User: The target is a bacterial putative restriction endonuclease domain-containing protein: MPTVASQAGRAANSLPAKHLITVEAYRKMGEAGIFSPEARVELIEGEIFDRAPIGSEHASMVKRINEGWVSALRGRAIVSVQDPVVLGDLSEPQPDLALLRRREDFYAGCHPSREDILLIVEISDTSARYDREVKVPLYARHDIPEAWLMDLQQQRLEVYYGPKAGEYQHIDFYREGVVSPQAFPDLKLSFAGLGWK

The starting nanobody, numbered sequentially along its chain, is: QVQLVESGGGLVQAGGSLRLSCAASGSIDSIFVMGWYRQAPGKERELVAAIVLNGDITYYADSVKGRFTISRDNAKNTVYLQMNSLKPEDTAVYYCAALTLDDEWPYWGQGTQVTVSS

Structure prediction before any mutation:
Amino acid sequence: MPTVASQAGRAANSLPAKHLITVEAYRKMGEAGIFSPEARVELIEGEIFDRAPIGSEHASMVKRINEGWVSALRGRAIVSVQDPVVLGDLSEPQPDLALLRRREDFYAGCHPSREDILLIVEISDTSARYDREVKVPLYARHDIPEAWLMDLQQQRLEVYYGPKAGEYQHIDFYREGVVSPQAFPDLKLSFAGLGWK
Amino acid sequence: QVQLVESGGGLVQAGGSLRLSCAASGSIDSIFVMGWYRQAPGKERELVAAIVLNGDITYYADSVKGRFTISRDNAKNTVYLQMNSLKPEDTAVYYCAALTLDDEWPYWGQGTQVTVSS
């Protein structure tokens, strides 16, 4: 479960004000060394959140998907792993994986924005509530066409798609078989060999 | 243009305390973070503590958590670093810094020496 570190130490006696950290301010804080080198943070709607630690099952799933999808895609899209994407002026999440539109500079000039993203994948061990209640709705509000939540504790994949008016209109659940993202129907995630029942 | 004036450094014995001050002046409306960095001889400059002025949200280096406290004077653009339980490894030049939305680089003070003797 992520920790909301950015809310600590707020002054109790000031007049009510909502102070949102922009992506620009967040970037400058990082460049100034304010976050430790080991910090795993992300910016969501103007607030900085700690990301959950990565356990071995989580890391294993990322490796499996990355190896298989890089090979199968053969350059038709870029597989982004644990790297930021920028969603508007107030959000810079770090999804576990994303499929990005091919670019020759591999996004060296700037982080991917919503138009560049074909799929976001979140792999949840202890963070499923945060991913489901905070990150997936964020992706819907920014019209990300498809989002996957792989819930390791419940041993199921949740596939969200059809964003409309800030909400995904469709949610499919899978525990077995083979699943493909809409952007690449030939790209497969197989549940075989995961030990899921 | 932002000017930063530090004060409060000095020599102190291990276990003692010091309070550093940094006053900001000039074009201060665009400052969104103020903080303290330090540089020991032969080492790189490192964050000690920072405060986001809107909401007073604070960040600390792991090496100083529980011993140092950053705070600010709401009526003035002054930040303080209260340093308690000082150790010889806290010996460094301490620099005040201000981050603005308009400029790419932090503004820096001239630094104040803190020396902790054993």

Reply: All structures and binding effects discussed here are computed, not measured.

User: What happens when the nanobody takes p.Phe32Leu, p.Asp56Leu and p.Leu99Ile? Phe32 rests against target Ala25, Lys28 and Met29, Leu99 against target Met29 and Ala32, and Asp56 has no regular partner.

Reply: This variant scores far below the starting design, which stays the template. No reliable binding position emerges. Two hydrophobic contacts with the target's helix change together, so the cause cannot be singled out.

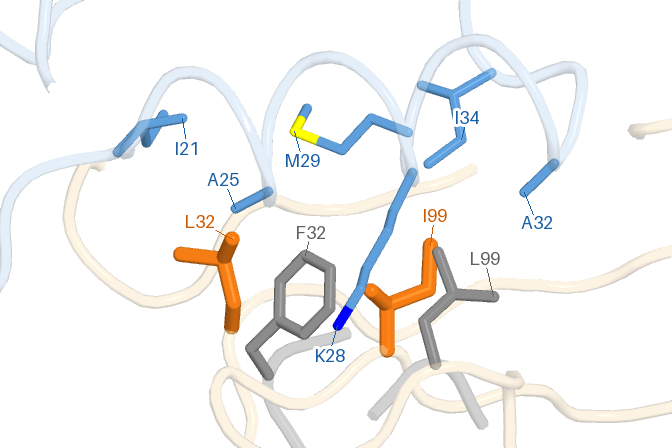
p.Leu99Ile and p.Phe32Leu near target Ala25, Lys28, Met29 and Ala32, with old side chains gray, new ones orange and target residues blue. Only one of the repeated predictions is pictured each time, with dashes for its possible hydrogen bonds; the text counts only contacts that most of the models share.

User: And p.Phe32Leu alone, replacing the ring that touches those three helix residues?

Reply: It is predicted to bind more weakly. Leu32 only grazes target Ala25 and the nanobody shifts, losing Leu99's contact with target Ala32 and Thr100's backbone hydrogen bond to target Lys28. The broad ring probably helps seat the neighboring CDR3 loop.

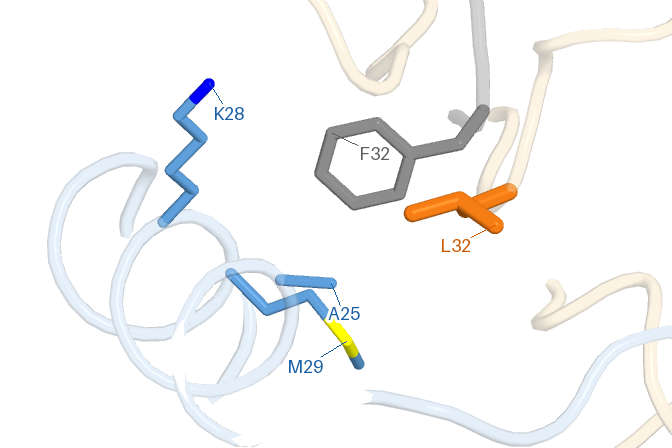
p.Phe32Leu beside target Ala25, Lys28 and Met29.

User: What about p.Thr58Asn in CDR2, where threonine makes no lasting target contact?

Reply: The score is essentially unchanged, and the template stays. Asn58 finds no partner either, as one small polar residue replaces another.

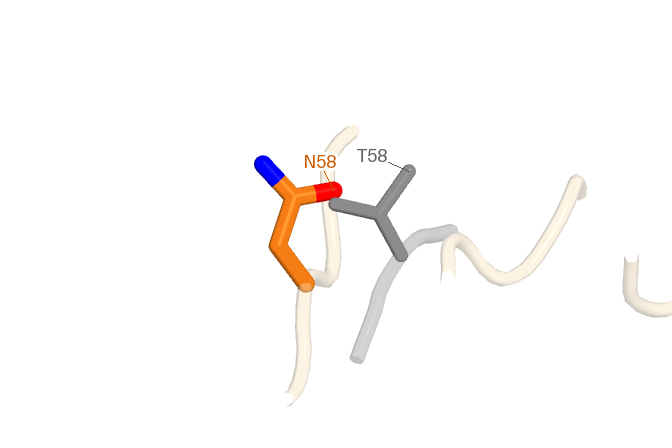
p.Thr58Asn, with no target residue close enough to draw.

User: How do p.Asp56Leu, p.Asp102Asn and p.Glu104Asp fare together? Asp102 brushes target Lys28, while the other two lack consistent contacts.

Reply: They score about level with the template and are not kept. The nanobody shifts, Leu56 remains unengaged, Asn102 still brushes target Lys28, and Asp104 lies near the similarly charged target Glu24. These side chains appear to contribute little overall.

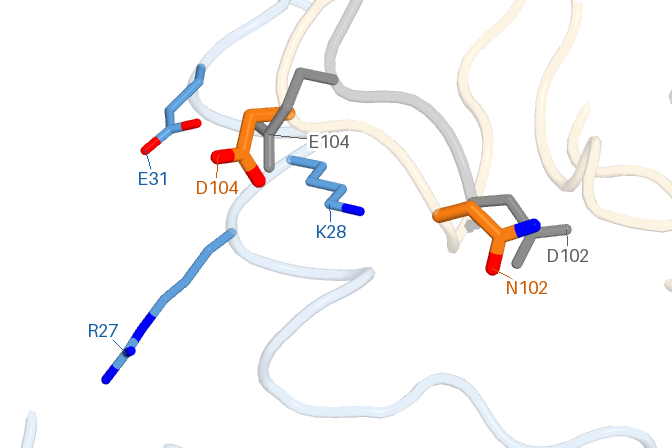
p.Glu104Asp and p.Asp102Asn near target Arg27, Lys28 and Glu31.

User: What of p.Gly55Lys, p.Leu99Met and p.Thr100Tyr? Gly55 has no steady partner, Leu99 meets target Met29 and Ala32, and Thr100's backbone bonds to target Lys28.

Reply: The set is predicted to destabilize the complex greatly, leaving its arrangement uncertain. Reshaping CDR3 or losing glycine's flexibility in CDR2 could each be responsible.

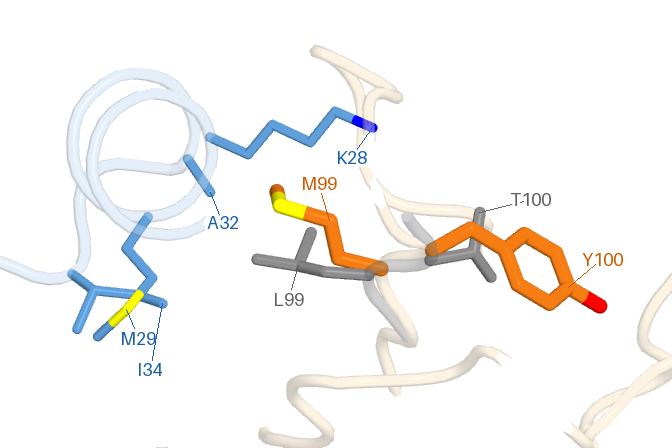
p.Leu99Met and p.Thr100Tyr overlaid on the template's pose, near target Lys28, Met29 and Ala32.

User: Consider p.Phe32Gln, p.Val33Trp and p.Asp103Trp. Phe32 covers the target helix, Val33 touches target Met29 and Ile34, and Asp103's backbone bonds to target Lys28.

Reply: Predicted binding is much weaker, with no dependable placement. Losing the phenyl ring may open a gap, while two tryptophans may crowd the interface, but their effects are not separated.

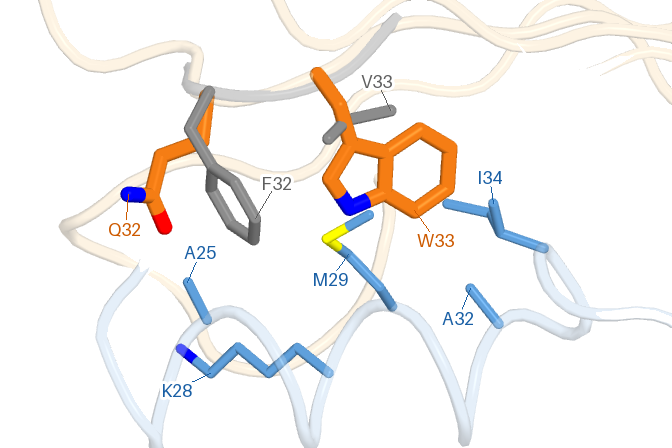
p.Phe32Gln and p.Val33Trp overlaid on the template's pose, near target Ala25, Lys28, Met29 and Ile34.

User: Ala50 lies against target Ile34. What does p.Ala50Gln do?

Reply: It scores far below the template, and the complex cannot be placed with confidence. A longer, polar side chain probably fits poorly where a methyl group meets isoleucine.

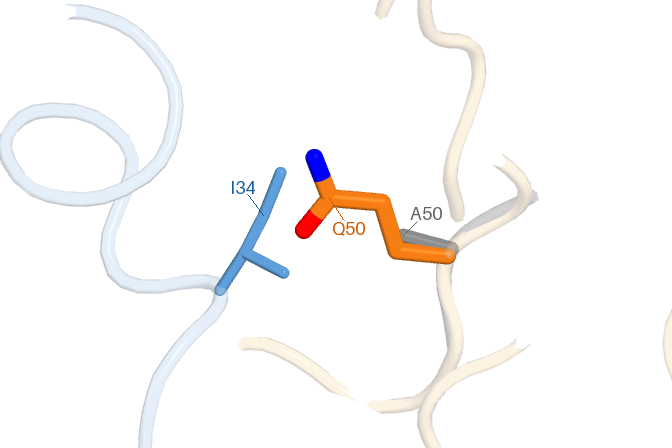
p.Ala50Gln overlaid on the template's pose, beside target Ile34.

User: How about p.Phe32His, putting another ring at the position facing target Ala25, Lys28 and Met29?

Reply: A large destabilization is predicted, without a trustworthy binding geometry. Histidine is smaller and more polar. Taken with the leucine result, this suggests the site needs both phenylalanine's breadth and its hydrophobicity.

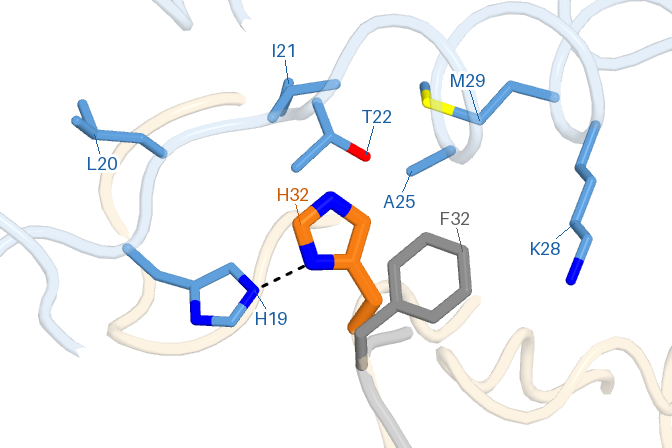
p.Phe32His near target Ile21, Ala25, Lys28 and Met29.

User: And p.Thr58Ile, at the threonine with no regular target partner?

Reply: This variant is predicted to bind much more weakly and has no convincing docked position. The contacts do not explain why, particularly since asparagine is tolerated here.

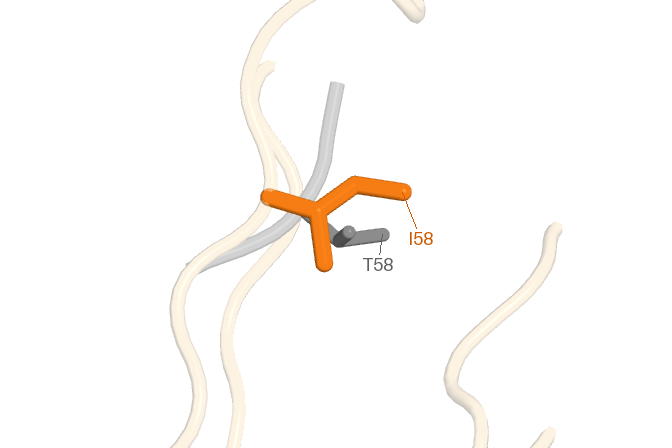
p.Thr58Ile, with no target residue within drawing range.

User: Tyr59 spans target Met29, Ile34 and Phe35. What is the effect of p.Tyr59Thr?

Reply: The score falls far below the template's, and the binding mode becomes unclear. Threonine is probably too short to cover three hydrophobic residues as the aromatic ring does.

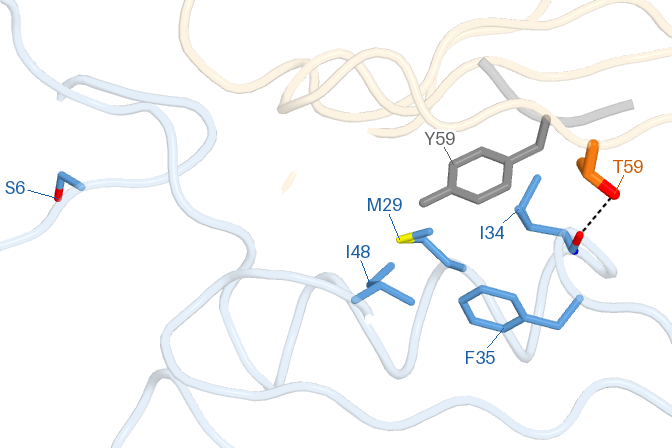
p.Tyr59Thr near target Met29, Ile34 and Phe35.

User: What about p.Gly55Phe, p.Asp56Ile and p.Tyr59Arg? Of the original residues, only Tyr59 makes steady contact, on that same hydrophobic patch.

Reply: Together they are predicted to destabilize the complex severely, yielding no reliable geometry. Arginine's charge may suit the patch poorly, though the other substitutions could also distort CDR2.

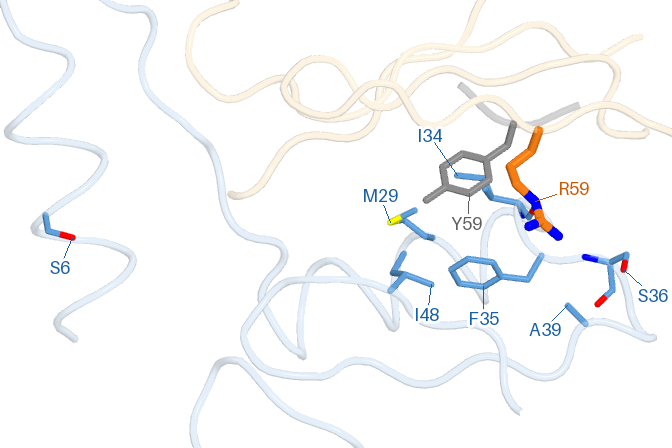
p.Tyr59Arg near target Met29, Ile34, Phe35 and Ile48.

User: Asn54 sits against target His19. How does p.Asn54His do?

Reply: It is predicted to bind more tightly and becomes the template. His54 meets the same target residue, His19. Its ring plausibly offers a broader packing surface than the amide while remaining polar.

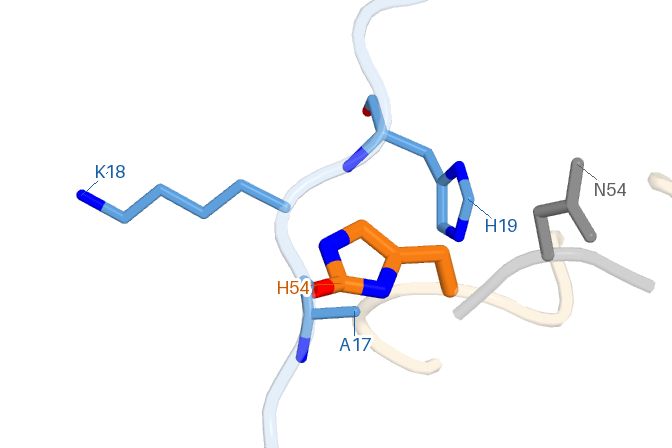
p.Asn54His near target Ala17, Lys18 and His19.

User: What follows from p.Tyr59Ser, p.Leu99His and p.Thr100Val? Tyr59 covers the hydrophobic patch, Leu99 touches target Met29 and Ala32, and Thr100's backbone bonds to target Lys28.

Reply: The variant scores far below the new template, with no well-defined placement. Two hydrophobic contacts around target Met29 give way to polar side chains, a plausible but unisolated cause.

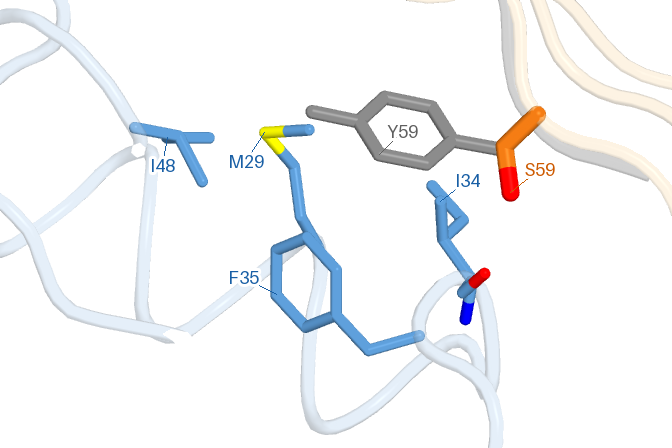
p.Tyr59Ser overlaid on the template's pose, near target Met29, Ile34 and Phe35.

User: And p.Ile31Val in CDR1, where isoleucine has no persistent target contact?

Reply: Predicted binding is about the same, so the template stands. Val31 also stays clear of the target, and the missing carbon seems unimportant.

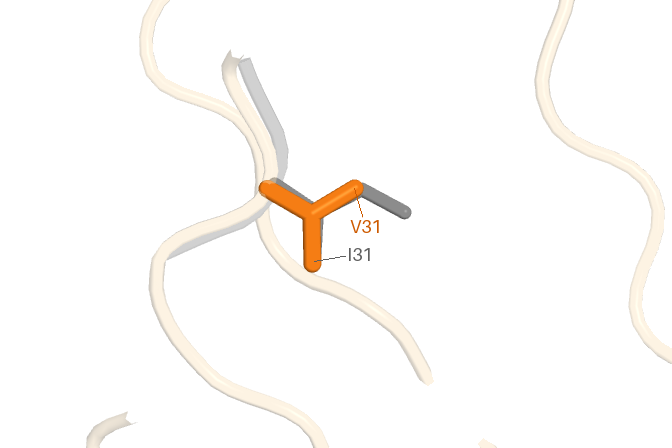
p.Ile31Val, with no target residue near enough to show.

User: What happens with p.Phe32Arg, p.Tyr59Ile and p.Leu99Ala? All three original side chains touch target Met29.

Reply: Much weaker binding is predicted, and no credible arrangement appears. One side chain becomes charged and two shrink, which probably dismantles the hydrophobic enclosure around that methionine.

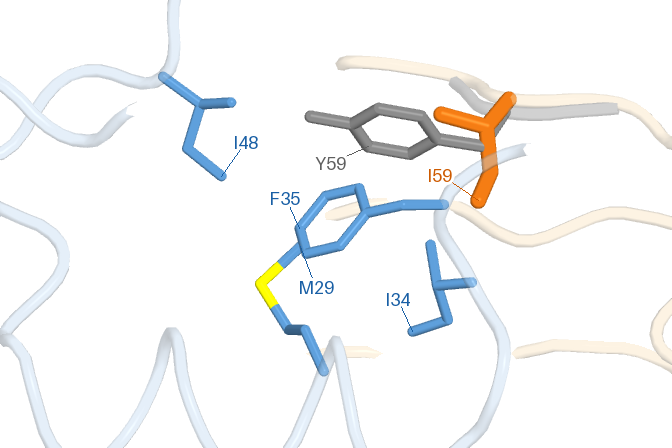
p.Tyr59Ile overlaid on the template's pose, near target Met29, Ile34 and Phe35.

User: Take p.Phe32Arg, p.His54Lys and p.Asp103Asn. Phe32 lies on the target helix, His54 meets target His19, and Asp103's backbone bonds to target Lys28.

Reply: This combination scores far below the template, its binding position unresolved. Losing Phe32 might suffice, judging from the single substitutions there. Added positive charge near target Lys28 could also contribute.

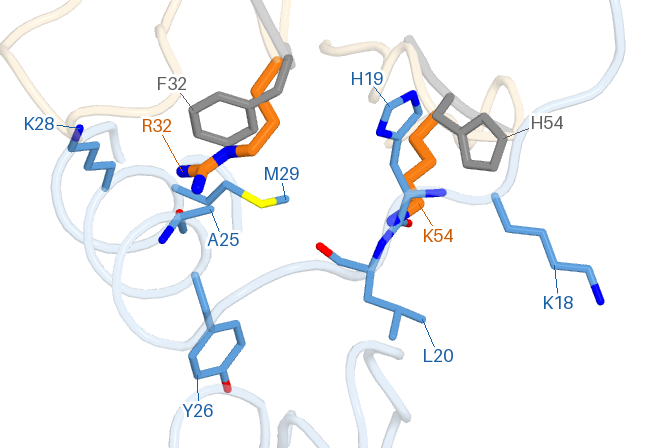
p.His54Lys and p.Phe32Arg overlaid on the template's pose, near target His19, Ala25, Lys28 and Met29.

User: How do p.Asp29Ser, p.Val33Leu and p.Val52Leu fare? In the current template, Asp29 has no steady partner, Val33 touches target Met29, and Val52 only skims it.

Reply: They are predicted to stabilize the complex, and all three enter the template. Ser29 remains unengaged, but Leu33 reaches target Met29 and Ile34, while Leu52 packs against target Ile21 and Met29. Tyr37 loses its packing against target Ala32, as does Ala50 against target Ile34. The longer leucines probably fill the hydrophobic surface more fully, although no substitution can be credited individually.

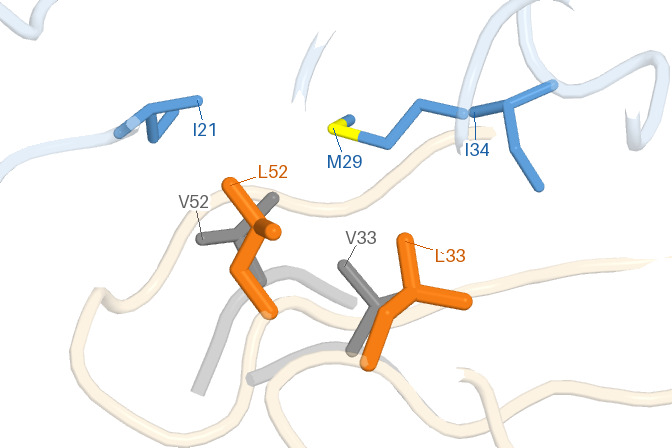
p.Val33Leu and p.Val52Leu near target Ile21, Met29 and Ile34.

User: Which design is best overall?

Reply: It carries p.Asp29Ser, p.Val33Leu, p.Val52Leu and p.Asn54His, and scores far above the start, with moderate confidence in its predicted interface.

Its sequence is: QVQLVESGGGLVQAGGSLRLSCAASGSISSIFLMGWYRQAPGKERELVAAILLHGDITYYADSVKGRFTISRDNAKNTVYLQMNSLKPEDTAVYYCAALTLDDEWPYWGQGTQVTVSS

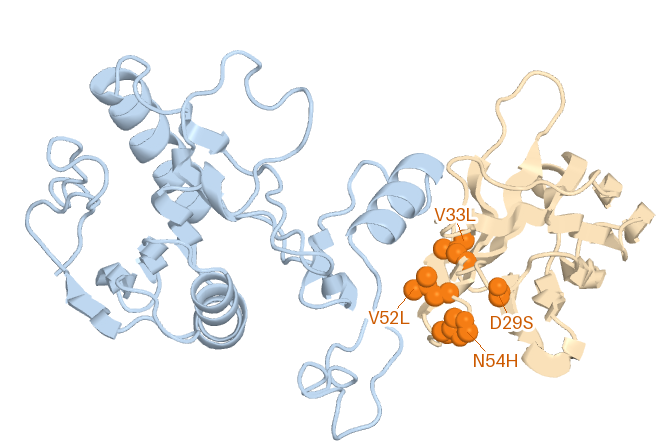
The whole final complex, with the target pale blue, the nanobody pale orange and the side chains that differ from the start as orange spheres.

User: What does this target want from a binder?

Reply: The predictions favor hydrophobic coverage of target Met29 and its surroundings. On the nanobody, that means broad aromatic rings at Phe32, against the helix, and Tyr59, reaching target Ile34 and Phe35. Leucines at 33, 52 and 99 complete the enclosure, and framework Leu47 adds contact with target Ile34. Position 50 favors small alanine over glutamine, while position 54 favors histidine against target His19.

Polar contacts border this core. The backbones of nanobody Thr100, Leu101 and Asp103 hydrogen-bond to target Lys28, and nanobody Tyr37 bonds to the backbone of target Ala32. Nanobody Glu104 forms a salt bridge with target Arg27 but also lies near target Glu24 and Glu31, so its net benefit is uncertain.

The predictions argue against shrinking the two aromatic residues or putting polar or charged side chains into the core. Every variant altering nanobody Leu99 or Gly55 also scores poorly, though always alongside other substitutions. Even positions without target contacts deserve care, since nanobody position 58 accepts asparagine but not isoleucine.